Mutating a helical minibinder against a DUF3606 protein

The target is a DUF3606 domain-containing protein from Flavobacteriaceae: MEDYTTLDKEYIKAFNQGYILAQETGLKADTLDKMKSDKLQKLNINSTRLNVVKLGMKQYETDQAQEKTKQKEKSHEQKHDDRSKGRSR

The starting binder has 66 residues: MPLPIFWVKKKVRELLKQLKKAIKALEAIEAASSDDDDDDTEEIYEKIKEAVLDAFEDVVKQMDKE

Folding the sequences together gives this model.
Amino acid sequence: MEDYTTLDKEYIKAFNQGYILAQETGLKADTLDKMKSDKLQKLNINSTRLNVVKLGMKQYETDQAQEKTKQKEKSHEQKHDDRSKGRSR
Amino acid sequence: MPLPIFWVKKKVRELLKQLKKAIKALEAIEAASSDDDDDDTEEIYEKIKEAVLDAFEDVVKQMDKE
């Protein structure tokens, strides 16, 4: 049962863990970076996996920022932009 | 309304709550530390950072088991 999908599953899992961590706790990737990395190395988490976790956290941060901006602009400027094709009101 | 987290097991949910509390305490002390030059505040800050890292460890290890 050892193939490329096993390695991909581990990194996908790490990404999802980061996303869930940010979503559920508000933990930001920068906050994790500010804490002493010596303790994180004690967790026996390799640096590649930790980087993938941080990518998941950053993705949630980006999604939240874009979602709030998109909803506001979409409600008011939908009629002016080409991106609102078929949604004029 | 946020999406429910049905795939997160009860044990992980409890650990996430503990981590969230620690992170909120960290954010609160960081916001309050604009006063600075208080030895008790810095000691509390270091303890809160340790608590965040410990809770983070617990969550990650539990997620890896499941």
């Amino acid at each position: 049962m050892e193939d490329y999908t096993t390695l991909d599953k581990e990194y996908i899992k790490a990404f999802n863990q980061g996303y869930i961590l940010a979503q559920e706790t508000g933990l930001k990737a920068d906050t994790l970076d500010k804490m002493k990395s010596d303790k994180l190395q004690k967790l026996n988490i390799n640096s590649t996996r930790l980087n993938v976790v941080k990518l998941g956290m950053k993705q949630y941060e980006t999604d939240q920022a874009q979602e709030k901006t998109k909803q506001k602009e979409k409600s008011h400027e939908q009629k002016h932009d080409d991106r609102s094709k078929g949604r004029s009101r | 309304m946020p999406l429910p987290i049905f795939w997160v097991k009860k044990k992980v949910r409890e650990l996430l709550k503990q981590l969230k509390k620690a992170i909120k305490a960290l954010e609160a002390i960081e916001a309050a530390s604009s006063d600075d030059d208080d030895d008790d505040t810095e000691e509390i800050y270091e303890k809160i950072k340790e608590a965040v890292l410990d809770a983070f460890e617990d969550v990650v290890k539990q997620m890896d088991k499941e």

The site is largely helical, with a hydrophobic surface formed by target Leu21, Leu27, Leu32, Met35, Leu40 and Leu43. The binder's second helix lies along it, with Leu53 and Phe56 in the middle and acidic residues on either side pairing with target Lys39 and Arg49. Its first helix rests against target Glu24, Thr25 and Leu27. All complexes here are models, and every binding outcome is a prediction drawn from them. Each step mutates the reference, the best binder so far.

Step 1, Pro4Tyr + Glu46Asp, leaves predicted affinity about the same. Position 4, in the binder's N-terminal loop, makes no lasting contact as either residue, and Asp46 only grazes target Lys39. Binder Asp64 loses a backbone hydrogen bond to target Lys13 without evident cost. The starting design remains the reference.

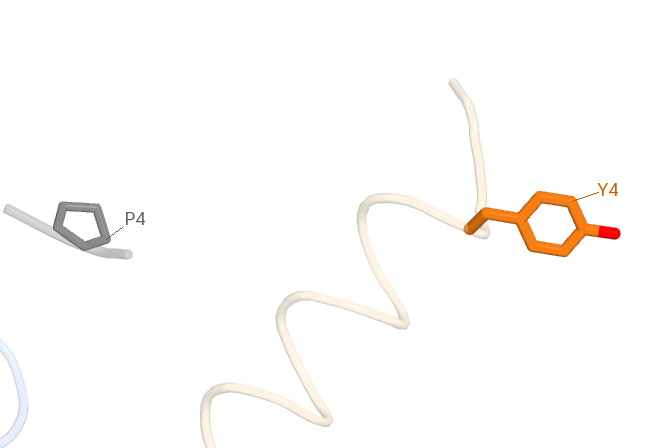
Pro4Tyr, with the old binder overlaid on the new pose and no target residue close enough to draw; close-ups show old side chains in gray, new ones in orange and target residues in blue. Here and below, any dashes link polar atoms that lie close in one sampled model; the text goes by what most predictions agree on, which may be fewer bonds.

Step 2, Glu30Gly + Val60Asp, is strongly disfavored by the calculation, which no longer places the binder reliably. Val60 lightly touches target Gln17, Leu21 and Ile45, so aspartate would bring a charge into mostly nonpolar surroundings. Glycine could also weaken the first helix, where Glu30 skims target Lys34. Either might explain the loss, and neither is kept.

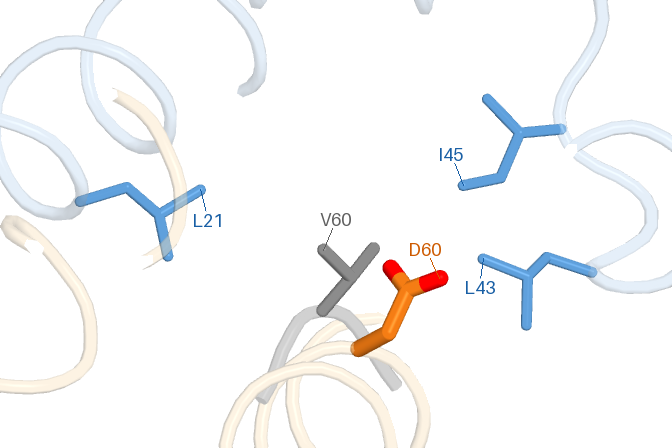
Val60Asp overlaid on the earlier pose, with target Leu21, Leu43 and Ile45.

In step 3, Leu53Trp + Phe56Tyr has a large negative predicted effect. Leu53 normally sits against target Met35, Lys39 and Leu40, and Phe56 among target Leu21, Leu27, Leu32 and Leu43. The variant has no dependable pose, but tryptophan may be too bulky, and a tyrosine hydroxyl would find few partners among leucines. The reference stands.

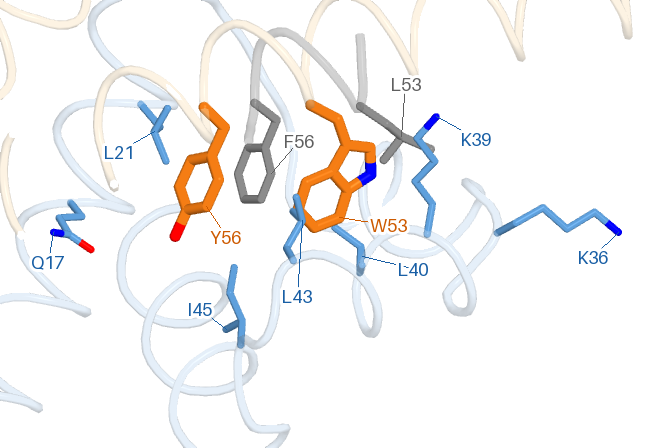
Leu53Trp and Phe56Tyr overlaid on the earlier pose, with target Leu21, Lys39, Leu40 and Leu43.

Predicted affinity increases in step 4, with Glu50Asp + Val60Met. Asp50 keeps the salt bridge to target Lys39 and now also nestles against that residue. Met60 makes firm contact with target Ile45, which valine only brushed, as one might expect of a longer, flexible nonpolar chain. Binder Glu30 also gains a salt bridge to target Lys34. The credit cannot be divided, and both mutations enter the reference.

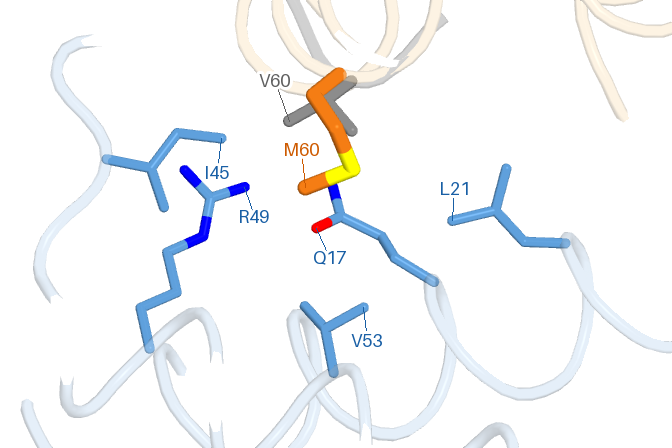
Val60Met, with target Gln17, Leu21, Ile45, Arg49 and Val53.

Step 5 tries Pro2Tyr + Leu3Asn + Glu30Tyr, and predicted affinity decreases. Tyr30 leans on target Lys34 but cannot replace the lost charge pairing, a plausible cost. Binder Leu26 picks up target Met35, while binder Ile23 loses target Thr25. Positions 2 and 3 have no lasting contacts before or after, so their share is unclear. All three are dropped.

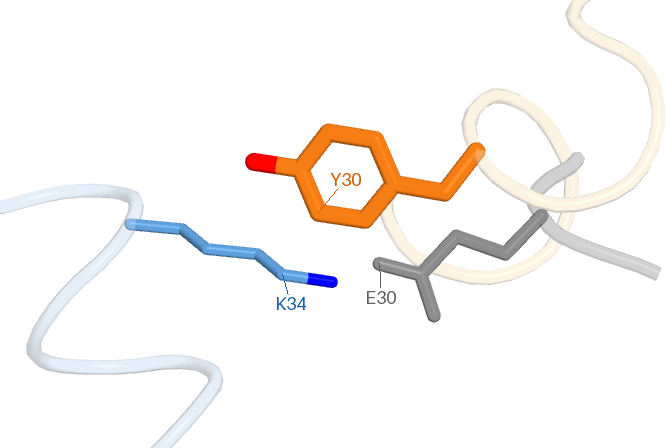
Glu30Tyr, with target Lys34.

Step 6, Lys49His + Val52Ile, makes no appreciable difference to the prediction. Both second-helix positions lie against target Met35 before and after, and binder Phe56 adds a contact with target Ile45. The methionine seems to accept modest changes in its neighbors, and the reference is unchanged.

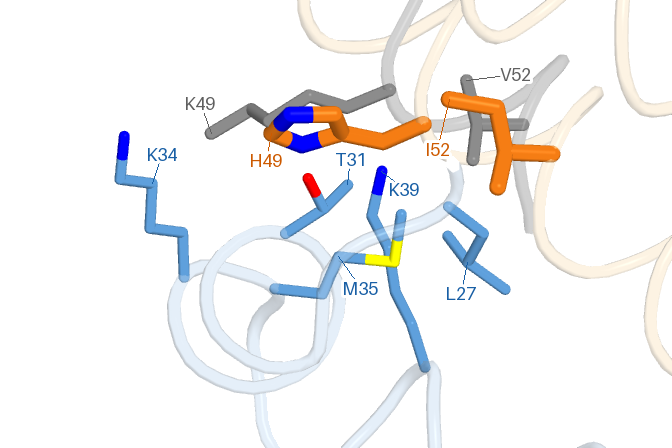
Lys49His and Val52Ile, with target Leu27, Thr31, Lys34, Met35 and Lys39.

For Ile23Val + Val52Ile in step 7, the predicted effect is neutral. The shorter Val23 retains target Gly26 and Leu27 but lets go of Thr25. Ile52 again meets target Met35, and binder Phe56 again reaches target Ile45. Both swaps preserve branched, nonpolar chemistry, which probably explains the tolerance. Neither is carried forward.

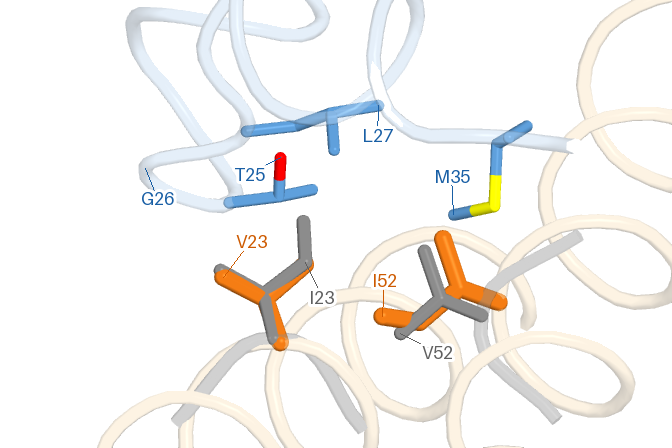
Ile23Val and Val52Ile, with target Thr25, Gly26, Leu27 and Met35.

The calculation disfavors step 8, Glu46Asp + Met63Leu. Near the end of the second helix, Met63 spans target Gln17 and Ile20. Leucine stays against Gln17, adding a backbone hydrogen bond, but no longer reaches Ile20. Asp46 just grazes target Lys39, as in the neutral step 1, so the shorter reach at 63 is the likelier cause. The reference stays.

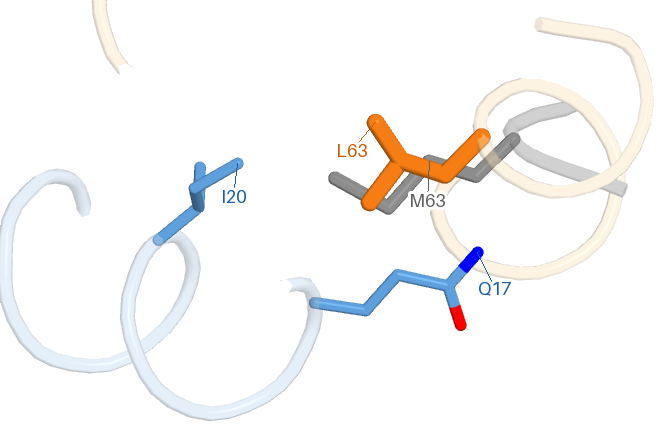
Met63Leu, with target Gln17 and Ile20.

Step 9 introduces Met1Ser + Lys47Arg + Glu57Arg, and the predicted effect is positive. Positions 1 and 47 make no persistent target contact either way. Arg57 lies against target Leu43 as glutamate did, presumably through its aliphatic stem, and binder Leu53 actually loses target Leu40. These contacts do not explain the gain. All three mutations join the reference.

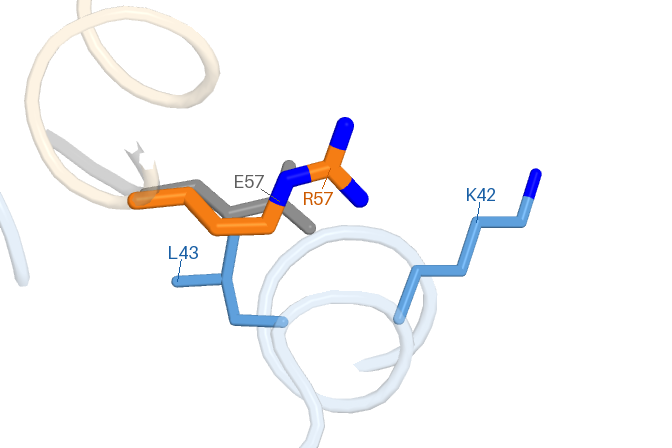
Glu57Arg, with target Lys42 and Leu43.

With Pro2Asn + Glu46Asp in step 10, predicted affinity decreases. In the current reference Glu46 forms a salt bridge with target Lys39, and aspartate preserves it. Position 2 remains out of steady contact, and binder Met60 gains target Gln17. Nothing here clearly accounts for the decline, though losing proline might loosen the N-terminal loop. The pair is discarded.

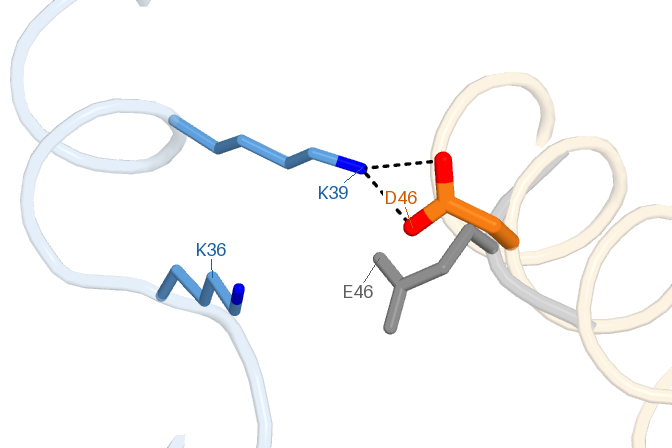
Glu46Asp, with target Lys36 and Lys39.

Step 11, Leu19Tyr + Lys49Trp + Leu53Val, lowers predicted affinity sharply and leaves the pose uncertain. In the reference, Leu19 meets target Thr25, Lys49 meets target Met35, and Leu53 fits among target Met35, Lys39 and Leu43. Valine may underfill that space and is a poorer helix former, while the two aromatics may crowd their neighbors. None is retained.

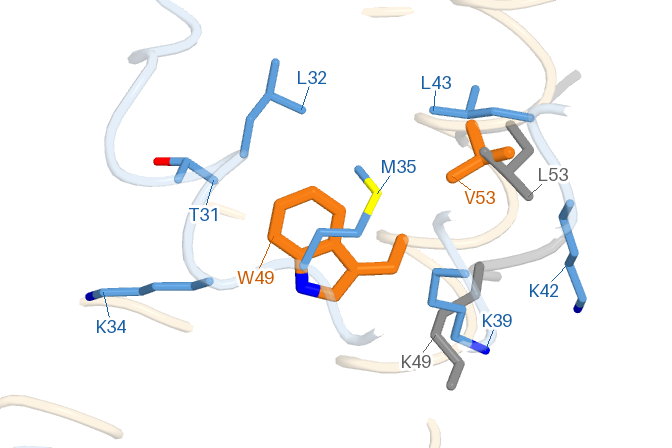
Lys49Trp and Leu53Val, with target Leu32, Met35, Lys39 and Leu43.

Step 12 combines Pro2Asn + Val8Leu + Thr41Leu, and the calculation strongly disfavors it, giving no trustworthy placement. None of these positions, two in the N-terminal loop and one in the second helix, holds a steady target contact in the reference. Contacts therefore offer no explanation, although the binder's own conformation may be disturbed. The reference is kept.

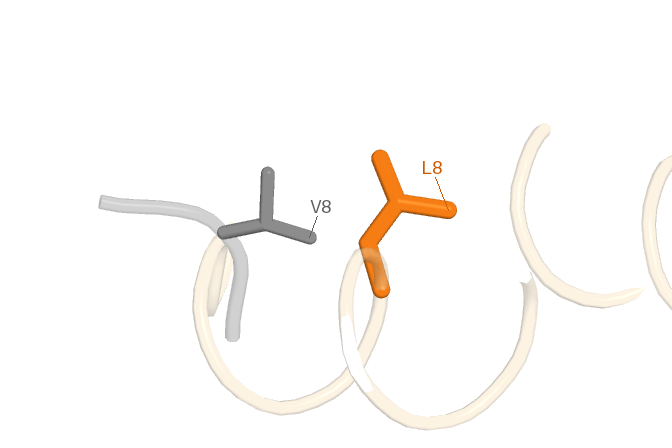
Val8Leu overlaid on the earlier pose, with no target residue close enough to draw.

The predicted effect of step 13, Leu16His + Glu66Ala, is strongly negative, and the binder finds no reliable pose. Leu16, in the first helix, rests on target Glu24 and Thr25, whereas the terminal Glu66 only brushes target Lys13. A rigid, polar ring may fit poorly at 16, though the pairing leaves that unproven. Both are set aside.

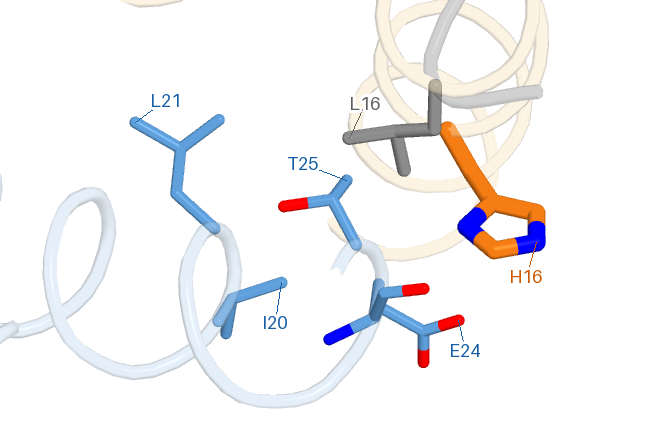
Leu16His, with target Ile20, Leu21, Glu24 and Thr25.

Step 14, Leu16Ala + Tyr45Leu, is favored by the calculation. Ala16 only skims target Glu24 and Thr25, and Leu45 gives up tyrosine's faint contact with target Lys34. Binder Ile23 also loses target Gly26, and binder Asp50 loses its snug fit against target Lys39. The gains come in the binder's N-terminal loop: Leu3 meets target Asp63, while Pro4 settles against target Tyr19 and makes a backbone hydrogen bond to target Gln23. A smaller residue at 16 may give the loop room to dock. This variant becomes the reference.

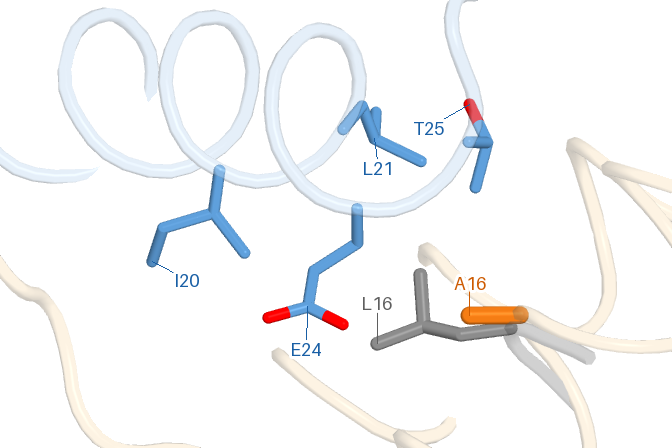
Leu16Ala, with target Ile20, Leu21, Glu24 and Thr25.

In step 15, Pro2Asn + Ala16Leu + Ile23Val decreases predicted affinity. Leu16 regains target Glu24 and Thr25, Val23 keeps target Leu27 but loses Thr25, and Asn2 grazes target Asn16. The loop contacts just gained by binder Leu3 and Pro4 disappear. That supports a need for room at 16, although Pro2Asn, also present in steps 10 and 12, could contribute. The reference does not change.

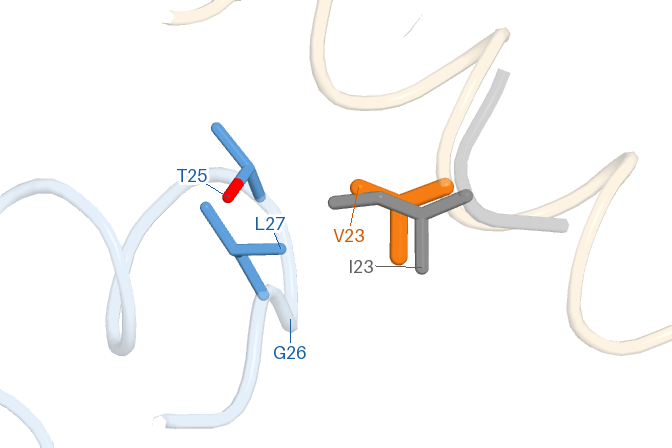
Ile23Val, with target Thr25, Gly26 and Leu27.

Predicted affinity decreases steeply in step 16, Leu3Ala + Leu53Met + Asp64Met, and no dependable complex emerges. Three contact regions change together. Leu3 lies against target Tyr60, Asp63 and Gln64, and Leu53 against target Met35, Lys39, Leu40 and Leu43. Asp64 forms salt bridges with target Lys13 and Arg49 and a hydrogen bond with target Gln17. Methionine cannot reproduce that network, and alanine offers the loop less surface, but the blame cannot be apportioned. None is adopted.

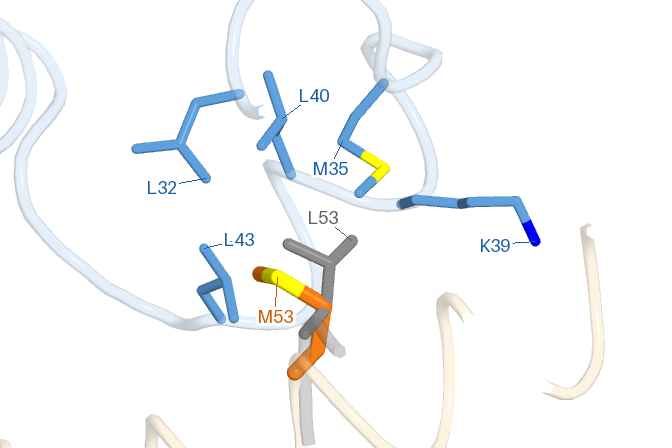
Leu53Met overlaid on the earlier pose, with target Leu32, Met35, Lys39, Leu40 and Leu43.

Step 17, Glu30Asp + Phe56Met + Met60Phe, has a negative predicted effect. Asp30 keeps the salt bridge to target Lys34. Met56 holds target Leu27, Leu32 and Leu43 but loses the ring's contacts with Leu21, Leu50 and Val53. Phe60 picks up target Val53 while retaining Gln17, Leu21 and Ile45. Binder Leu19 gains target Leu21, and binder Asp50 and Leu53 gain target Lys42, but binder Val59 and Met63 lose target Leu21 and binder Ile23 loses target Thr25. Moving the ring one helical turn apparently fills the hydrophobic site less well, and the reference stands.

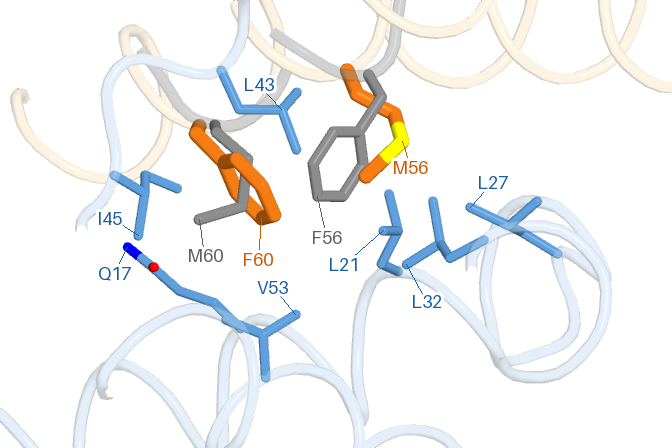
Phe56Met and Met60Phe, with target Leu21, Leu27, Leu32, Leu43, Ile45 and Val53.

The best design is that of step 14, carrying Met1Ser + Leu16Ala + Tyr45Leu + Lys47Arg + Glu50Asp + Glu57Arg + Val60Met. Its modeled interface is confident, and its predicted binding is far better than the start's: SPLPIFWVKKKVRELAKQLKKAIKALEAIEAASSDDDDDDTEEILERIKDAVLDAFRDVMKQMDKE

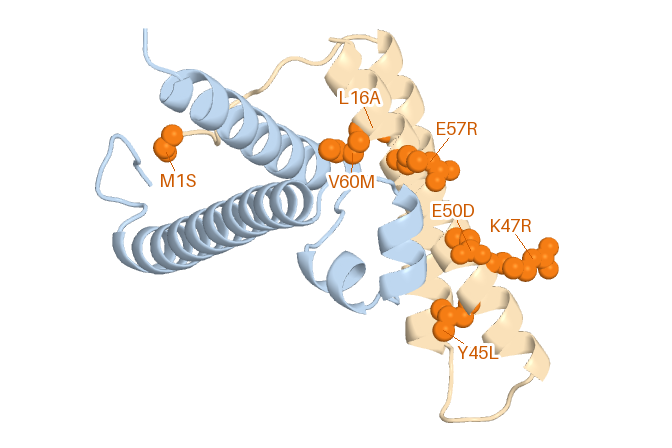
The final complex, with the target pale blue, the binder pale orange and side chains that differ from the start as orange spheres.

For this target, the predictions favor a nonpolar face on the binder's second helix: leucine at 53, phenylalanine at 56 among the target leucines, and long, flexible methionines at 60 and 63 beside target Gln17 and Leu21. Acidic side chains suit the rim, at binder 30 for target Lys34, at 46 and 50 for target Lys39, and at 64 for target Lys13 and Arg49. Binder 23 and 52 accept valine or isoleucine. A small residue at 16 goes with a docked N-terminal loop, where binder Leu3, Pro4 and Phe6 extend the interface toward target Tyr19 and Tyr60.

The calculations argue against charge at binder 60, bulk at 16, loss of the acid at 30 or 64, and replacement of Pro2, Leu53 or Phe56. Every step combines mutations, so these preferences for individual positions remain inferences.